# Redesigning a minibinder against a Nocardia STAS domain protein

The starting design is a 73-residue minibinder that pairs its first strand with a strand of the target, a STAS domain-containing protein from Nocardia.

Target: MSTVSLAHSHIANEMPGRRSRCTPNGNGRRTAGTGSTDCLIIAVTGELDMNGLPAFRTALSVAVDAAPPTVIVDLRHTRFLSVRNAVVLLDAVQRATRRGVGILVPNAPPAVERVLDVTGVRTLVHREPDPSSS

Starting binder: PEERRLMLMTLERLKEFIRFLRRLGIRLTIEITDGLLRITFEDDDSIVYNPNHNRVRFSWRIFEEFLRERLAA

The two are predicted to dock like this:
């Protein structure tokens, strides 16, 4: 906090209980038992086509640069994923691996899953570590 | 309507802001809709970044404090 020399008196110090969580939906407070469960979530809603390519590239670049232990790319509400955006994701996964950043991609609608499969993204990323949800 | 302001923001400045928020323990989510990035803090405040124009619209005091520190002479 003080290392940034920002006017921190009015920022995070005044907001107790704030923490990053790896869960894309449930804001259930995860116990930081491992000390590294914090993450960044990139959520895409609607269609991720050519119009969204700059935004998707930017979001991935920002998230990987921040180097959290985990980045969740939440495509659960994505109706369409272009092959070009999937390739952008593939490139980001490879760069994230070199930086020690894990990328998770939860189950997405079937059309999106098909694109993840044909581009090879699905084989490089895990879905979610929560197999016991009912 | 001074709650939302427009300004130029480079990708590198955006990265610095995100790193700043994470250092402070602020929970954030990046949402992509219609080609824009919405970065949400504390569940209800946000900035919206347009990557095609390197522009941000914001209504959050923490973002202003970040900018003030960077602009301090």

Binder Ile30 and Ile32 make backbone hydrogen bonds to target Ile41, Ala43 and Thr45. Alongside, the binder's first helix lies against target Ser61, Val62 and Asp65.

All structures and binding effects here are computed, not measured. Each round modifies the current lead, initially the starting design, and changes carry forward only when a variant replaces it.

## Round 1: E42T, E65D, E69L

Binder Glu42 forms a salt bridge with target Arg18, while Glu65 and Glu69 have no steady contact. Relative to the current lead, these changes give an equivalent predicted binder. The bridge disappears and the pose shifts, so that charge pair looks dispensable.

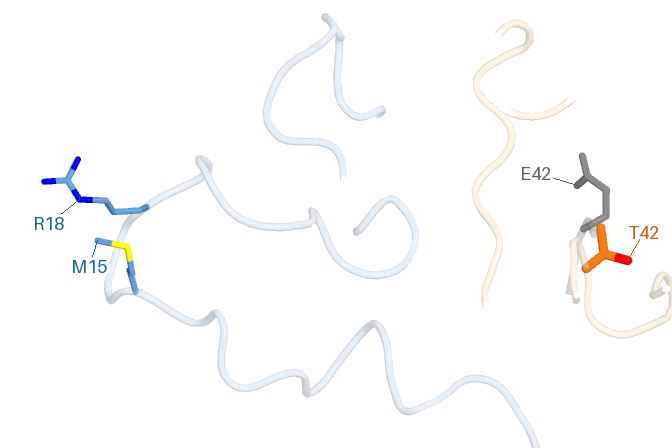
E42T with target Met15 and Arg18, showing the old side chain in gray, the new in orange and target residues in blue. In every panel, a dashed line is a polar contact in that particular model; the text counts only contacts that most of the models share.

## Round 2: R22K, R27W, L37M

Binder Arg22 pairs with target Asp38, Arg27 touches target Arg19, and Leu37 rests on target Ala55, Thr58 and Ala59. With these changes, predicted binding weakens. Lys22 loses the salt bridge, Met37 leaves Ala55, and Trp27 only grazes the target. Lysine's shorter reach may contribute.

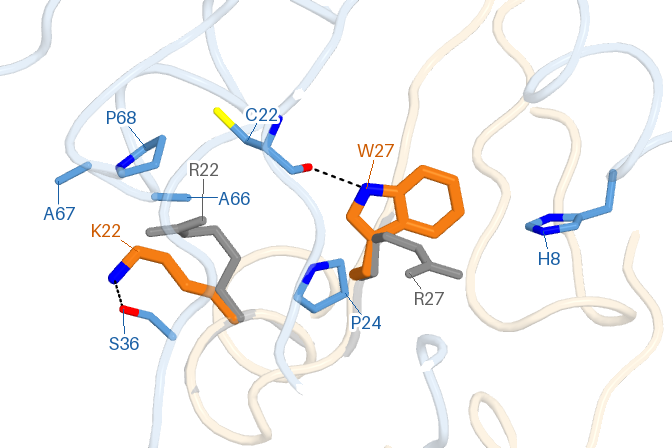
R27W and R22K with target Ser36, Ala66 and Pro68, the old binder overlaid on the new pose.

## Round 3: F20L, R27I, E65D

Of these binder residues, only Arg27 touches the target, at Arg19. The changes seem not to matter for predicted binding. Ile27 has no steady partner, suggesting that this loop contact is worth little.

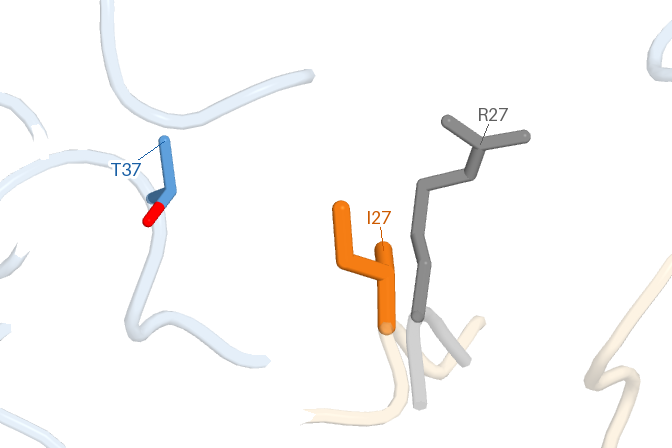
R27I with target Thr37, the old binder overlaid on the new pose.

## Round 4: K15P, R27K, T33I

Binder Lys15 hydrogen-bonds to target Ser61 and lies against Val62 and Asp65; Arg27 touches target Arg19, and Thr33 brushes Thr45. The variant is a far poorer predicted binder, with no reliable placement. Proline is the main suspect, since it lacks the backbone NH that the middle of a helix needs.

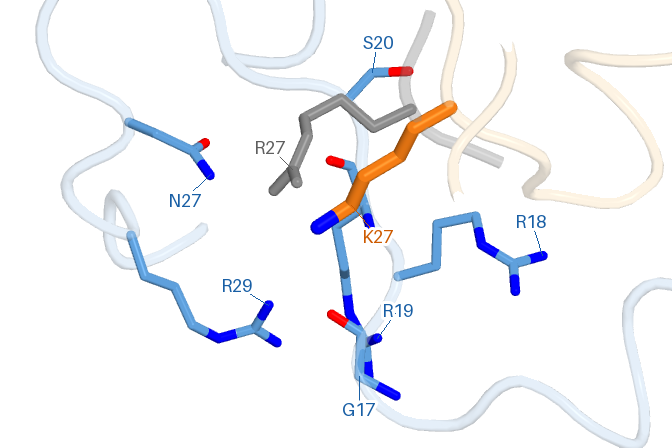
R27K with target Arg18, Arg19 and Ser20, the variant overlaid on the earlier pose.

## Round 5: L11E, E31K, I32V

Binder Leu11 skims target Thr58, Ser61 and Val62, Glu31 grazes Ala43, and Ile32 contacts Val44, Ala55, Phe56 and Ala59. Predicted binding improves, making this the current lead.

Glu11 hydrogen-bonds to target Thr58 and Ser61, whose hydroxyls plausibly suit a carboxylate better than leucine. Val32 keeps the strand pairing and its packing on Ala55 and Phe56, Lys31 remains peripheral, and binder Thr33 gains a hydrogen bond to Thr45. No single change can be credited.

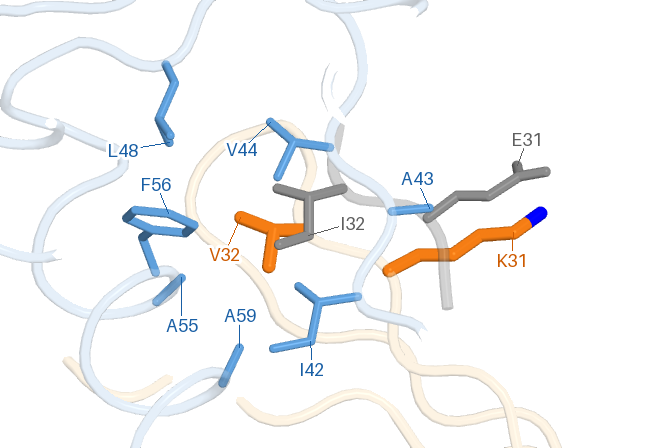
I32V and E31K with target Ala43, Val44, Ala55 and Phe56.

## Round 6: P51V

Binder Pro51 sits in a loop against target Pro54 and Ala55. Valine seems to hurt predicted binding. It also reaches target Thr58, but the pose shifts and binder Val32 loses its backbone bond to Thr45. Proline's rigidity may help keep the strands aligned.

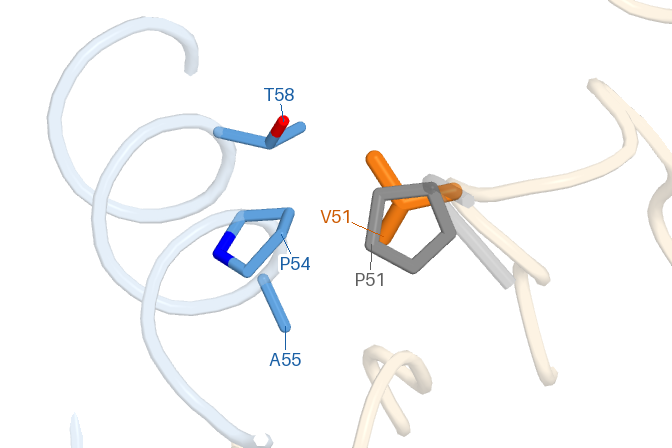
P51V with target Pro54, Ala55 and Thr58.

## Round 7: L28F, K31E, I62P

Binder Leu28 rests on target Leu40, Lys31 grazes Ala43, and Ile62 has no steady contact. The result is a better predicted binder and becomes the current lead, with Glu31 restored.

Phe28 stays on Leu40 and adds a backbone hydrogen bond to target Ser20, although binder Leu37 leaves Ala55. The ring may seat this loop better, but an indirect effect of Pro62 or Glu31 is also possible.

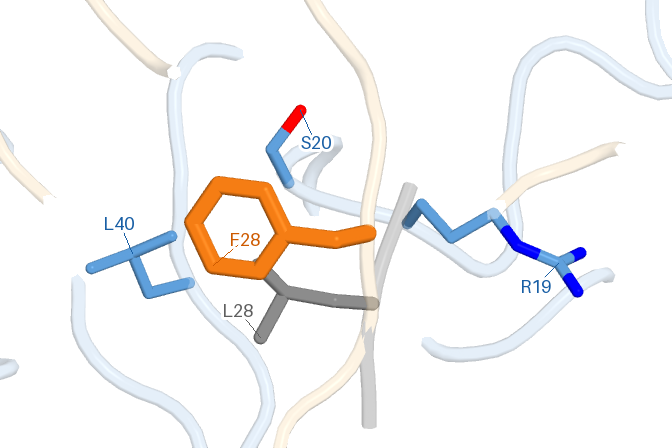
L28F with target Arg19, Ser20 and Leu40.

## Round 8: R22F, T40A, F41L

Binder Arg22 bridges to target Asp38 and lies on Leu40 and Pro68; Thr40 and Phe41 have no steady contact. Modelled binding weakens. Phe22 preserves the packing without the charge pair, and binder Glu11 loses its bond to Thr58. As in round 2, losing the Asp38 bridge is a plausible cause.

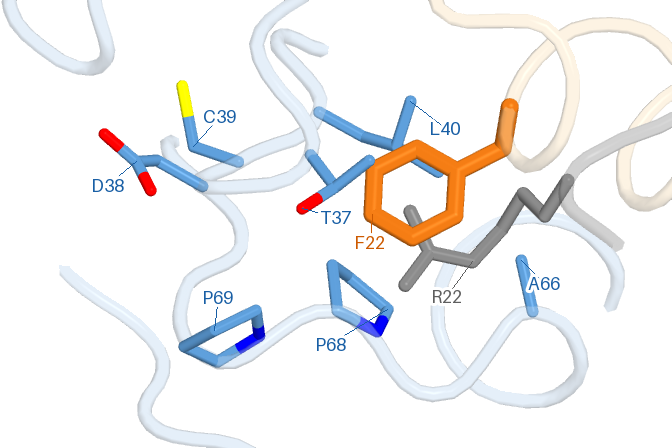
R22F with target Asp38, Leu40 and Pro68.

## Round 9: R27Q

Binder Arg27 now just brushes target Ser20. Glutamine appears to make little difference to predicted binding. It settles against Ser20, and binder Glu31 gains a hydrogen bond to Thr45, yet neither brings a net benefit. Position 27 apparently needs no positive charge.

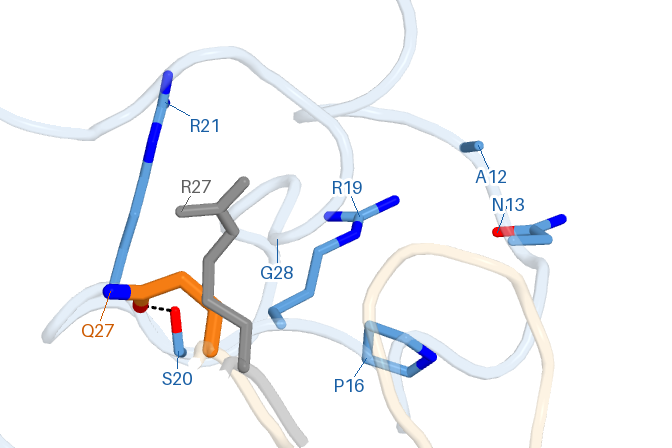
R27Q with target Arg19, Ser20 and Arg21.

## Round 10: R27D, I30W, L36W

Binder Ile30 pairs with the target strand and packs against Ile42, while Arg27 and Leu36 graze Ser20 and Ala55, respectively. These changes make a much poorer predicted binder, with no dependable pose. Tryptophan may be too bulky at the strand junction, though the other changes could share the blame.

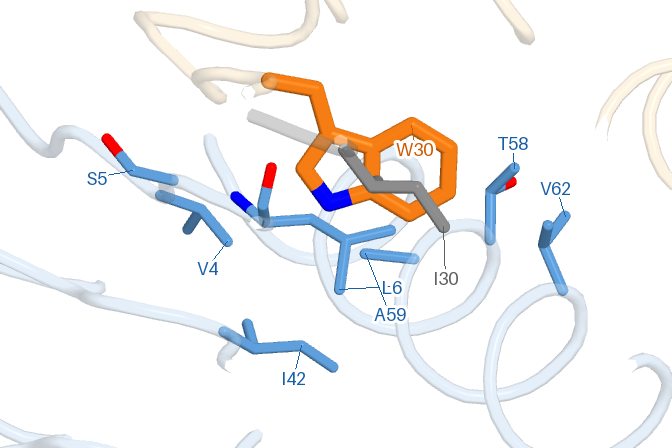
I30W with target Ile42, Ala59 and Val62.

## Round 11: L14V, R22S, F41E

Binder Leu14 touches target Val62, Arg22 holds Asp38, Leu40 and Pro68, and Phe41 has no steady contact. Predicted binding falls sharply, and the model cannot place the binder confidently. Serine cannot match arginine's reach, valine is a weaker helix former than leucine, and Glu41 may put charge into the binder's core.

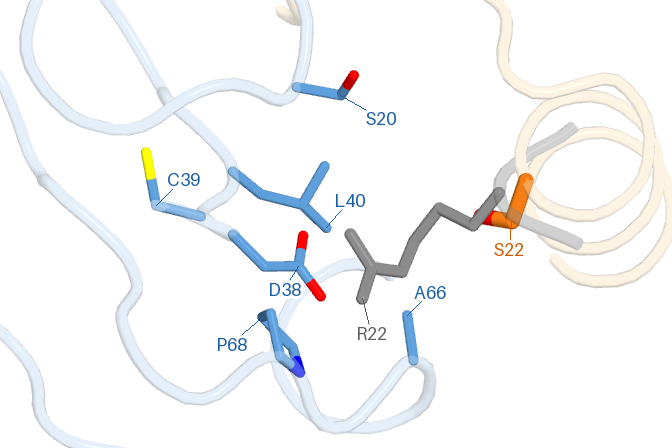
R22S with target Asp38, Leu40 and Pro68, the variant overlaid on the earlier pose.

## Round 12: T29E, I30M, E31Y

Binder Thr29 hydrogen-bonds to the backbone of target Arg18 and Arg19, Ile30 contacts Ile42, and Glu31 skims Ala43. The changes seem neutral for predicted binding. Glu29 trades those bonds for a salt bridge with Arg18, and Tyr31 leans on Ala43. Flexible Met30 keeps the pairing and also reaches target Ala63, so this site apparently accepts another aliphatic residue.

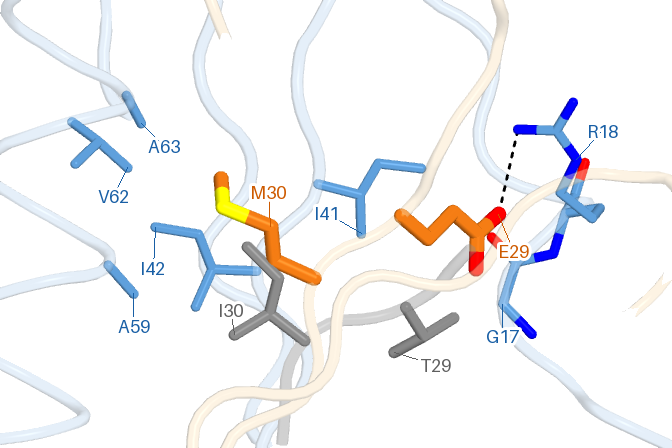
I30M and T29E with target Arg18, Ile42 and Ala63.

## Round 13: E11F, G35W, L37M

Binder Glu11 bonds to target Thr58 and Ser61 and pairs with Arg57. Gly35 grazes target Asn51, Gly52 and Ala55, while Leu37 covers Thr58 and Ala59. The variant is a poorer predicted binder.

Trp35 and Met37 keep the same partners, but Phe11 offers only packing. Binder Lys15 and Thr33 also lose their hydrogen bonds. This fits a preference for a polar residue at position 11.

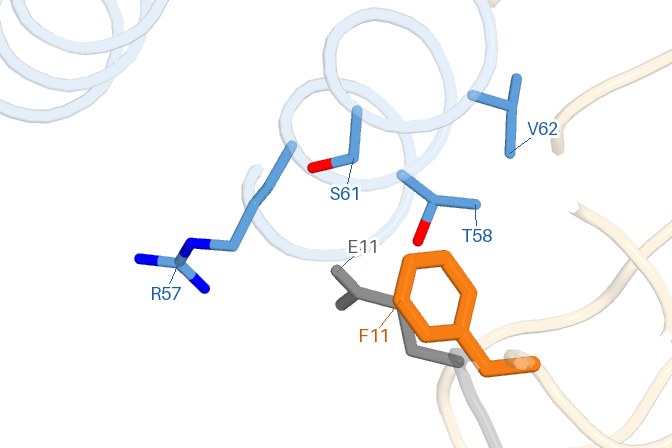
E11F with target Arg57, Thr58 and Ser61.

## Round 14: I18L, F28E, T33E

Binder Ile18 touches target Val62, Phe28 contacts Leu40 and Ser20, and Thr33 hydrogen-bonds to Thr45. Computed binding becomes much weaker. Leu18 still meets Val62, but the bonds to Ser20 and Thr45 vanish, and binder Arg22 slips off Leu40 and Pro68. Putting charged Glu28 against hydrophobic Leu40 is probably costly.

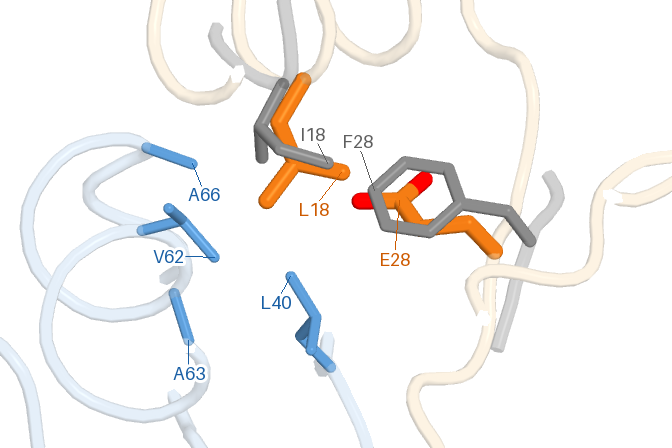
F28E and I18L with target Leu40 and Val62, the old binder overlaid on the new pose.

## Round 15: R19D, R27E, P51M

Binder Arg19 pairs with target Asp65, Arg27 brushes Ser20, and Pro51 rests on Pro54 and Ala55. The changes seem to hurt predicted binding badly. Asp19 loses contact, plausibly repelled by Asp65, which pairs with binder Lys15 instead. Met51 moves to Thr58, and Glu27 stays marginal. Round 6 suggests that losing the proline contributes too.

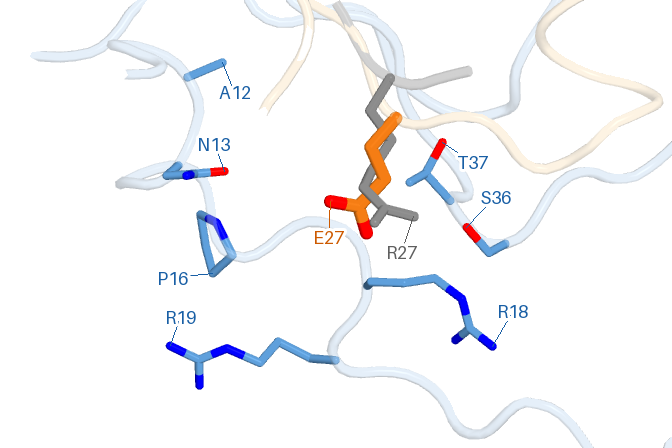
R27E with target Arg18, Arg19, Ser36 and Thr37.

## Round 16: K15S, R19F, L37F

Binder Lys15 bonds to target Ser61, Arg19 pairs with Asp65, and Leu37 covers Thr58 and Ala59. This gives a poorer predicted binder. Ser15 touches only Val62 and Phe19 only Ala66. Phe37 extends to Val62, but its extra packing apparently cannot offset the lost polar contacts.

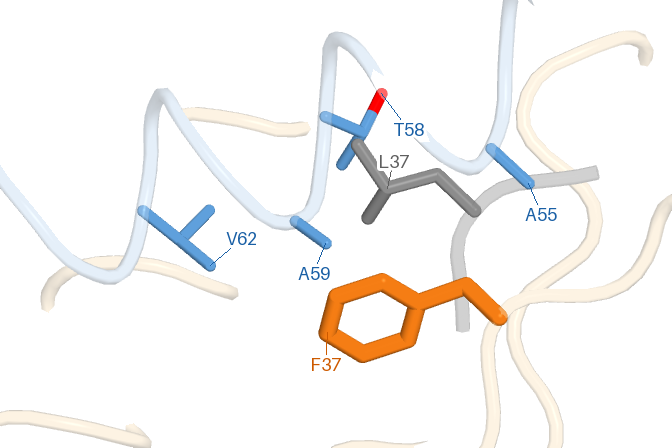
L37F with target Thr58, Ala59 and Val62.

## Round 17: R55T

Binder Arg55, on the fourth strand, has no steady target contact. With threonine, predicted binding improves, and this becomes the current lead. The pose shifts, but Thr55 finds no partner either, so the contacts do not explain the gain. Threonine's preference for strands might help.

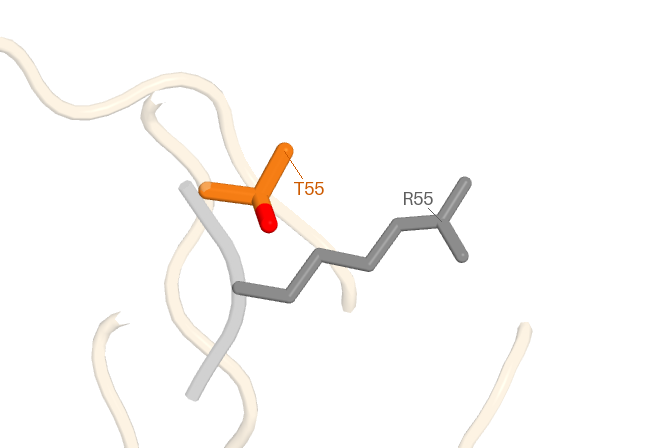
R55T, with no target residue close enough to draw.

## What the predictions favor

The best design comes from round 17 and carries L11E, L28F, I32V, R55T and I62P. It has a confidently modelled interface and is predicted to bind far better than the start.

Final binder: PEERRLMLMTEERLKEFIRFLRRLGIRFTIEVTDGLLRITFEDDDSIVYNPNHNTVRFSWRPFEEFLRERLAA

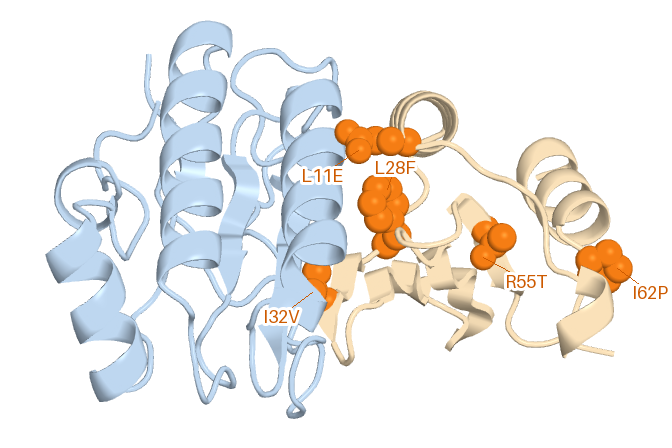
The final complex, with the target pale blue, the binder pale orange and side chains that differ from the start as orange spheres.

Since most changes came in groups, these preferences are largely inferred. The predictions favor backbone pairing with target Ile41, Ala43 and Thr45, supported by aliphatic residues at binder positions 30 and 32. Around it, keep hydrophobic side chains at 14 and 18 for target Val62, at 28 for Leu40, and at 37 for Thr58 and Ala59. Pro51 suits target Pro54 and Ala55.

The polar rim favors binder Glu11 and Lys15 near target Ser61, Arg19 against Asp65, and Arg22 against Asp38. Position 27 looks tolerant, and threonine beats arginine at 55.

Avoid proline inside the first helix, tryptophan at 30, acids at 19 or 28, and giving up the rim's polar contacts for hydrophobic bulk.